User: An arginine ringed by the binder's acidic side chains marks this site on the abasic site processing protein from Bacillota.

The target sequence is MCGQFYISKDVLRILQNYASIPDIDEETFRFGTIYPSSKAFCLIRKEGTYEIMIKQFGIEFKGFKRPMINARCETVLDKPMFRFDFLNHRALMPATAFYEWTPAKEKVTFFEKDHTTMFLAGFYHHDQFIILTRDANASMRAFHHRMPLILQEDQVHDWLFDTDQAIELLDYLPLALEHKMDHEQGKLF

The starting 66-residue minibinder is VLTREEQKRLALIYMLDIFQEQMEDLEDDGDEEEAAELVEEFSSLLEEIMSMDDDDDDNLMDFLFR

Backbone model:
Amino acid sequence: MCGQFYISKDVLRILQNYASIPDIDEETFRFGTIYPSSKAFCLIRKEGTYEIMIKQFGIEFKGFKRPMINARCETVLDKPMFRFDFLNHRALMPATAFYEWTPAKEKVTFFEKDHTTMFLAGFYHHDQFIILTRDANASMRAFHHRMPLILQEDQVHDWLFDTDQAIELLDYLPLALEHKMDHEQGKLF
Amino acid sequence: VLTREEQKRLALIYMLDIFQEQMEDLEDDGDEEEAAELVEEFSSLLEEIMSMDDDDDDNLMDFLFR
Repeated sequence: MCGQFYISKDVLRILQNYASIPDIDEETFRFGTIYPSSKAFCLIRKEGTYEIMIKQFGIEFKGFKRPMINARCETVLDKPMFRFDFLNHRALMPATAFYEWTPAKEKVTFFEKDHTTMFLAGFYHHDQFIILTRDANASMRAFHHRMPLILQEDQVHDWLFDTDQAIELLDYLPLALEHKMDHEQGKLF
Repeated sequence: VLTREEQKRLALIYMLDIFQEQMEDLEDDGDEEEAAELVEEFSSLLEEIMSMDDDDDDNLMDFLFR
């Protein structure tokens, strides 16, 4: 599952082209690694315009200990729980990198060429969001069989404003990723 | 307006969707202890939903999102 991603201050340069950046409260939001239940930027549609919000990573449900952090592109429309929010509350989460673990429990950092900002696709429910996942592309398949749905800047408008295009984008094959294997011990989160 | 029986059925559908999605992720990652905890959580929530009074005015979907 895609459960950790990294945001650098560089994401602000891209985000400011869309809407006003919300005030950042250093006590509740920090750049760096985003874990489940951490706050992150979401780019959303509001009444024909873009809006940037800070929302919590993972949708909480009564009786479930773990927040739901991922939903599968392949079945999101078939699940009544997720269908409404996908159709009405799509979101893009800017990220500099994301992390995955191999079956051998080795940490891998994935990123785009030149460390350009990735738009992780998903949806929100109130102040909480989820990242959509799909079958991994060739660049990632040797390390993990799932990957986040990652959109390019020229797909942002269609994802947020055009539901028919957003449905087609569930099948979009993301661009090839670069990777780095760390020899460090896993960080405590 | 949904009857209490219809609300329980819809809540169960939603609970199953949540359970299935999280279970698949835990299985993909080989997280056996967490998967066992999820089964216990689902069972406990199911008992709670099925025990709710027909006279309760609360929407069960609002209950699930609390």

How do they meet?

Reply: The binder's first helix runs past target Arg72, Lys79 and Met81, while its second helix and tail cover the target loop around Phe61 and Phe64. All structures and outcomes here are predictions, untested by experiment.

User: The first candidate makes Tyr14Leu and Asp17Trp in the first helix. Tyr14 rests on target Pro80 and Met81, and Asp17 hydrogen-bonds to the Met81 backbone. What happens?

Reply: It scores below the start. Trp17 lies against target Lys79, Pro80 and Met81, but the hydrogen bond goes and Leu14 misses Pro80. Added bulk apparently does not compensate.

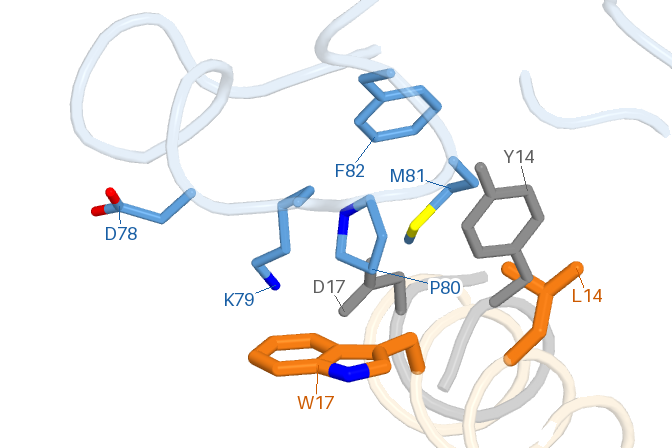
Asp17Trp and Tyr14Leu, old side chains gray and new orange, beside target Lys79, Pro80 and Met81 in blue. Only one of the repeated predictions is pictured each time, with dashes for its possible hydrogen bonds; some don't hold up in repeat predictions, and the text doesn't count them.

User: What about Gln20Asp, Asp28Gln and Glu37Tyr? Only Asp28 is well engaged, with target Arg72 and His145.

Reply: The calculation disfavors them. Asp20 pairs with target Lys79 and Tyr37 meets Lys65, but Gln28 keeps just a hydrogen bond to Arg72. Losing the charge there may outweigh the gains.

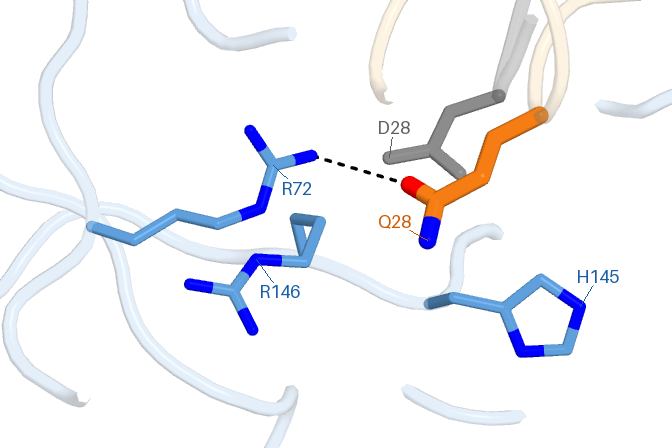
Asp28Gln beside target Arg72 and His145.

User: And Gln22Arg with Leu38Gln? Gln22 hydrogen-bonds to the backbone of target Arg66, and Leu38, in the second helix, touches target Phe64.

Reply: This is a far poorer predicted binder. Arg22 keeps the backbone bond, but Gln38 only grazes Phe64, plausibly leaving that ring without a nonpolar partner.

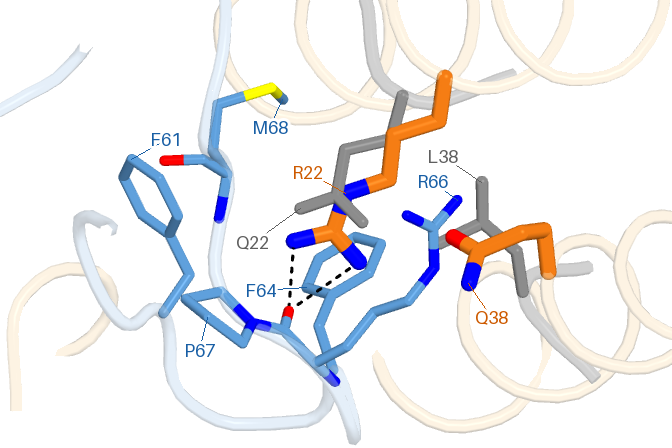
Gln22Arg and Leu38Gln near target Phe64, Arg66 and Met68.

User: Consider Ile18Glu, Glu34Gln and Glu41Phe. Ile18 nestles among target Phe61, Phe64, Met68 and Met81, Glu34 brushes target Arg66, and Glu41 bonds to the target Lys65 backbone.

Reply: They are predicted to be severely damaging. No reliable binding arrangement emerges, so new contacts are unknown. Burying a charge at position 18 is a likely cause, though it is not isolated.

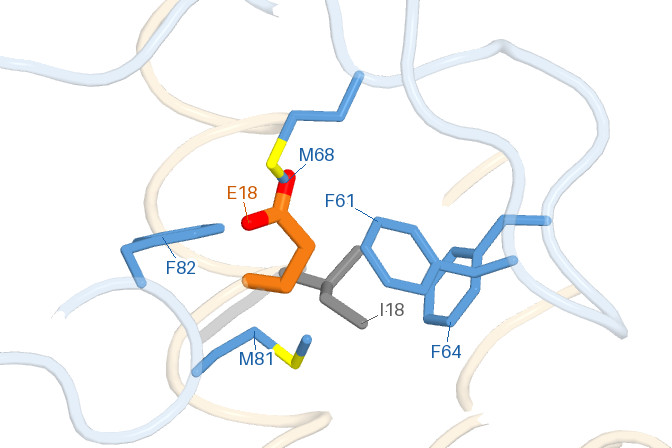
Ile18Glu, laid onto the earlier pose, among target Phe61, Phe64, Met68 and Met81.

User: How do Tyr14Glu, Glu21Ile and Asp28Asn fare? Glu21 forms a salt bridge with target Lys79 and bonds to the Arg72 backbone, while Tyr14 reaches Pro80 and Asp28 pairs with Arg72.

Reply: The modelled interaction gets weaker. Ile21 touches only target Met68, Glu14 only Met81, and Asn28 skims His145. The lost salt bridges probably matter.

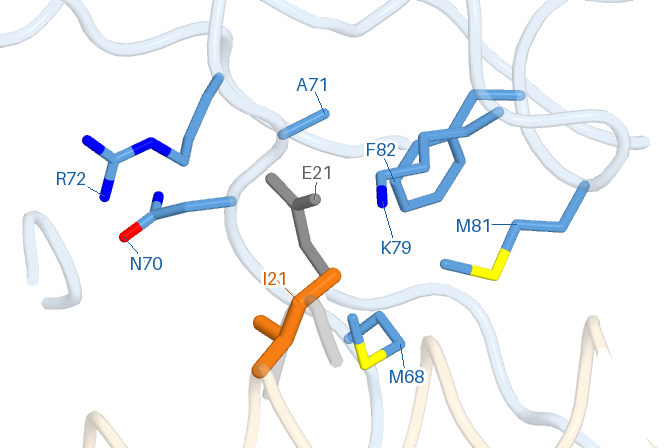
Glu21Ile near target Met68, Arg72 and Lys79.

User: And Asp17Leu, Glu21Tyr and Asp28Glu, replacing acids that engage target Met81, Lys79 and Arg72, respectively?

Reply: That candidate is disfavored. Glu28 keeps its salt bridge and Tyr21 makes broad contact, but the Lys79 charge pair and Met81 backbone bond vanish, suggesting this stretch prefers polar partners.

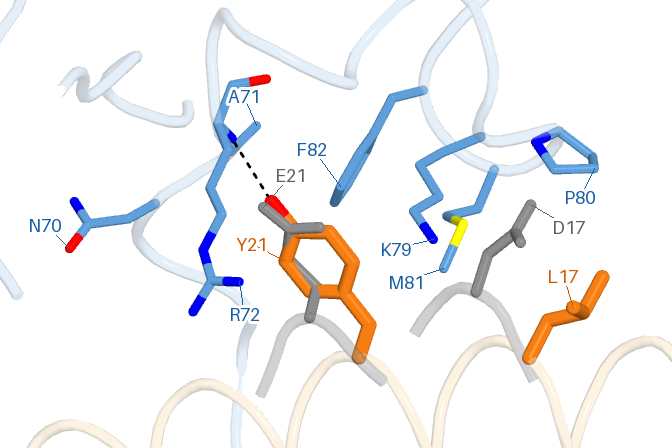
Glu21Tyr and Asp17Leu beside target Lys79, Pro80, Met81 and Phe82.

User: What of Glu24Tyr, Leu38Trp and Leu64Ile? Glu24 pairs with target Arg72, Leu38 touches target Phe64, and binder Leu64 bonds backbone to backbone with target Lys62.

Reply: They score below the start, which is still the working design. Ile64 keeps its bond and Trp38 reaches target Arg66, but binder positions 24 and 25 both lose salt bridges to Arg72, a plausible cost.

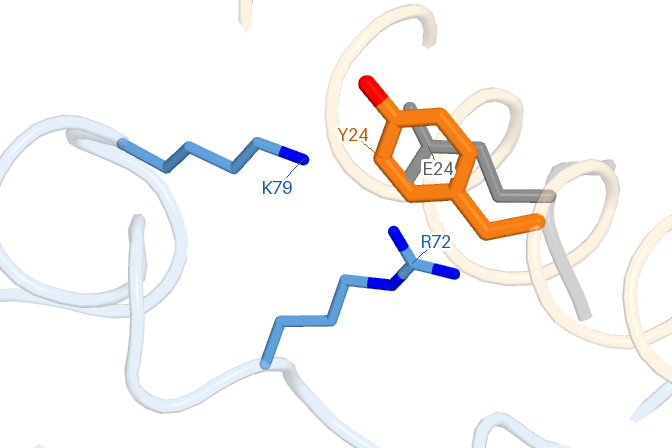
Glu24Tyr beside target Arg72 and Lys79.

User: Take Asp58Met and Phe65Tyr, both in loops. Asp58 has no lasting contact, while Phe65 lies against target Phe61, Met81 and His125.

Reply: The pair is favored and enters the working design. Tyr65 keeps the same neighbors and Met58 stays unengaged, while binder Asp17 and Ile18 gain target Phe82. These small shifts do not clearly explain the improvement.

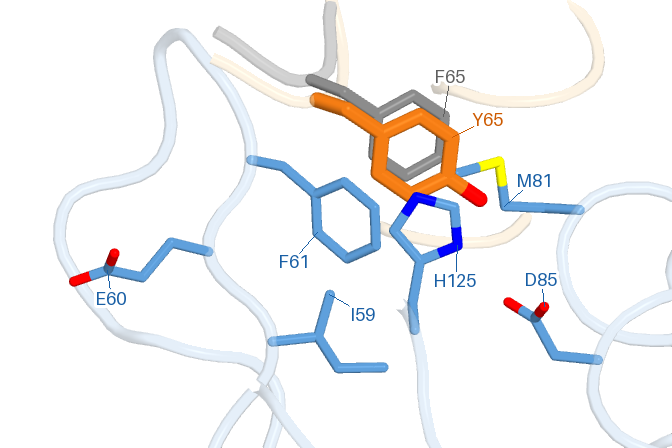
Phe65Tyr among target Phe61, Met81 and His125.

User: And Leu38Glu with Leu45Met? Both second-helix leucines touch target Phe64.

Reply: The result is a poorer predicted binder. Glu38 sets a charge against the ring, and Met45 leaves it, touching target Lys62 and Gly63. Phe64 seems to need nonpolar cover.

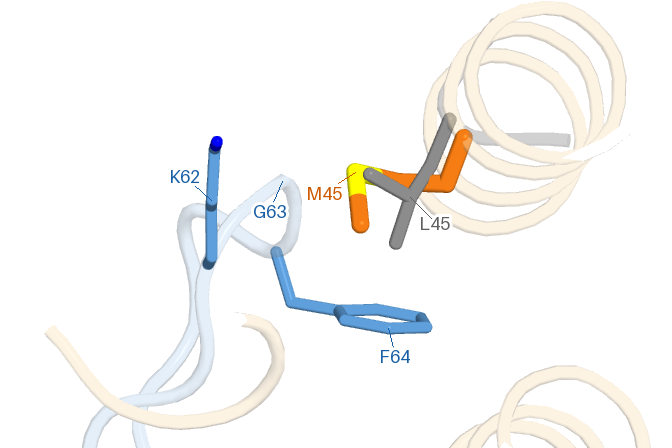
Leu45Met beside target Lys62, Gly63 and Phe64.

User: What about Glu21Asp, Glu34Ile and Phe63Tyr? Glu21 contacts target Met68, Ala71, Arg72, Lys79 and Phe82, Glu34 touches target Arg66, and Phe63, in the third helix, meets target Lys62.

Reply: Together they are predicted to be advantageous, and all are carried forward. Asp21 keeps only Lys79, salt bridge included, and the other two keep their partners. Binder Tyr14 and Met15 gain target Phe61, so the helix may settle better, but no single mutation can take the credit.

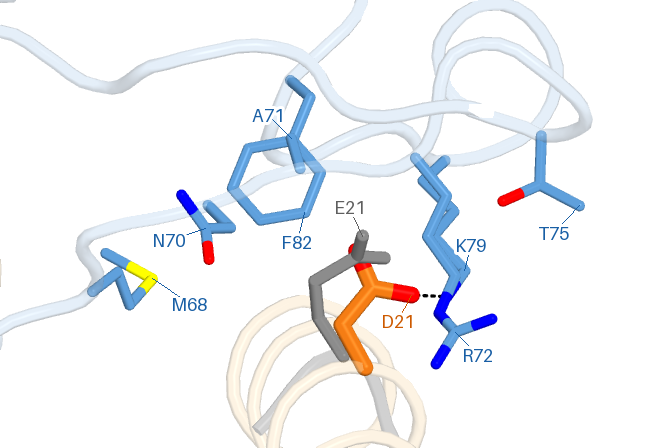
Glu21Asp near target Arg72, Lys79 and Phe82.

User: How about Asp21Gln and Leu64Val? Asp21 pairs with target Lys79, and binder Leu64 now also touches target Phe61.

Reply: The modelled interaction gets much weaker. Gln21 trades the salt bridge for a bond to the target Asn70 backbone, and binder positions 14, 15 and 64 lose Phe61. Either loss could contribute.

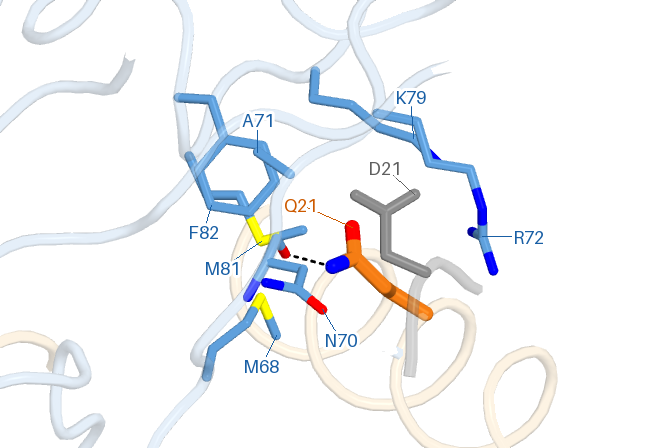
Asp21Gln near target Met68, Asn70 and Lys79.

User: And Gln22Tyr with Arg66Lys? Gln22 now only skims target residues 66 to 68, and the binder's own Arg66 makes backbone hydrogen bonds with target His125 and His126.

Reply: The calculation strongly disfavors this. Tyr22 bonds to the backbone of target Arg66 and Met68, and Lys66 shifts to target Glu60. Binder Tyr14 and Met15 lose target Phe61, so the larger ring may displace the helix.

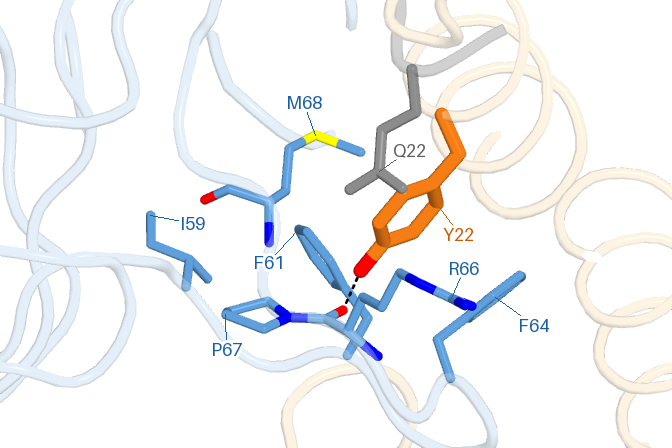
Gln22Tyr beside target Phe64, Arg66 and Met68.

User: Suppose Gln22Tyr comes with Ile34Arg and Asp54Glu. Ile34 rests on target Arg66, and Asp54 sits in a loop without a stable partner.

Reply: It scores below the working design. Tyr22 makes the same bonds, and the same Phe61 contacts disappear. Glu54 stays unengaged, while Arg34 may be repelled by target Arg66.

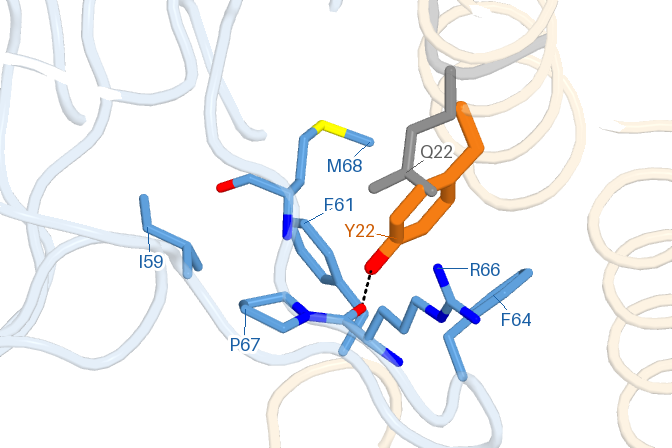
Gln22Tyr near target Phe61, Phe64, Pro67 and Met68.

User: What if Asp21Gln, Ile34Arg and Arg66Lys are combined? The old residues meet target Lys79, Arg66, and His125 and His126, respectively.

Reply: That is predicted to be damaging. Gln21 again turns to target Asn70, Arg34 faces a like charge, and Lys66 moves to target residues 60 to 62. Poorer charge matching is a reasonable explanation.

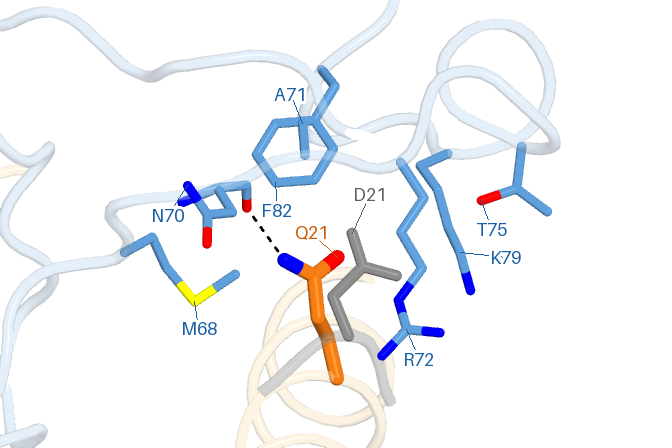
Asp21Gln beside target Met68, Asn70 and Lys79.

User: Consider Leu38Ala, Glu41Asp and Leu45Glu. All three old side chains lie against target Phe64.

Reply: This candidate scores far below the working design. Asp41 gains a salt bridge with target Lys65, but none of the three now touches Phe64. Uncovering the ring probably costs more than the new pair returns.

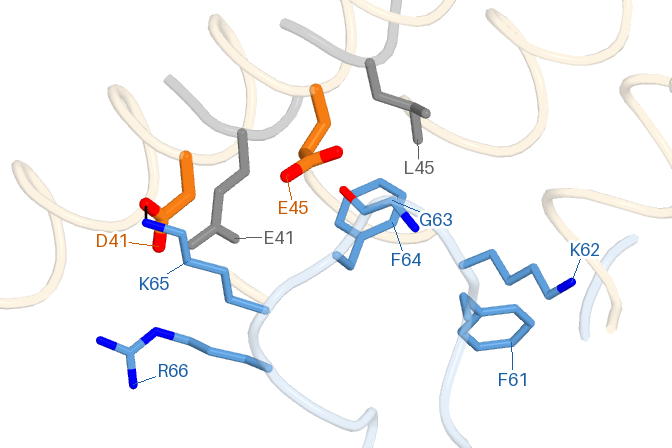
Glu41Asp and Leu45Glu near target Gly63, Phe64 and Lys65.

User: And Gln20Glu with Arg66Lys? Gln20 grazes target Lys79, and binder Arg66 bonds to target His125 and His126.

Reply: They are predicted to be tolerated, scoring about level, and the working design is unchanged. Glu20 pairs with Lys79, and Lys66 keeps only His126. The effects may be small or may cancel.

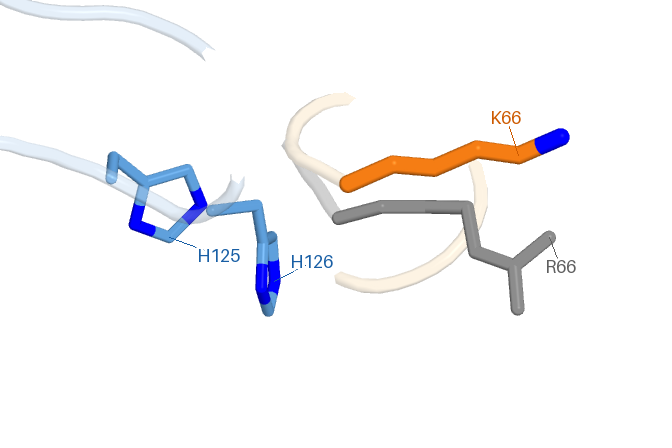
Arg66Lys beside target His125 and His126.

User: Which design comes out best?

Reply: The best predicted binder carries Glu21Asp, Glu34Ile, Asp58Met, Phe63Tyr and Phe65Tyr, and its interface is modelled with confidence.

Its sequence is VLTREEQKRLALIYMLDIFQDQMEDLEDDGDEEIAAELVEEFSSLLEEIMSMDDDDDMNLMDYLYR

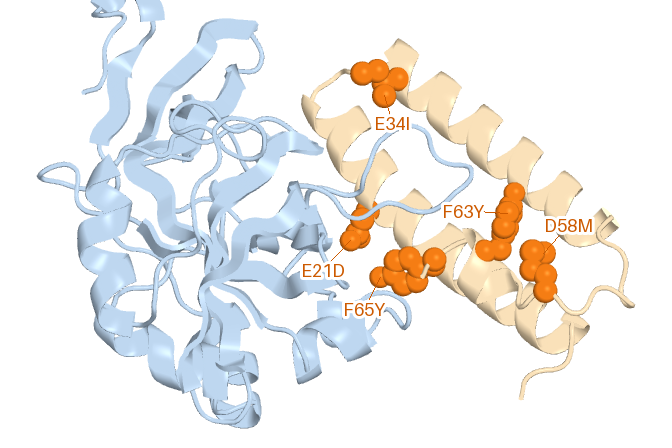
The final complex, target pale blue and binder pale orange, with side chains that differ from the start as orange spheres.

User: What does this target want from a binder?

Reply: The predictions favor an acidic first helix, with Asp17 at the target Met81 backbone, an acid at 21 for target Lys79, and Glu24, Asp25 and Asp28 around target Arg72. They also favor hydrophobic cover for target Phe61, Phe64 and Met81, supplied by binder Tyr14, Met15, Ile18, Leu38, Leu45, Leu64 and an aromatic ring at 65.

Since mutations come in groups, individual preferences remain inferences. Still, the predictions argue against neutralizing binder positions 17, 21, 24 or 28, enlarging Gln22, placing a positive charge at 34, or putting polar side chains at 18, 38 or 45.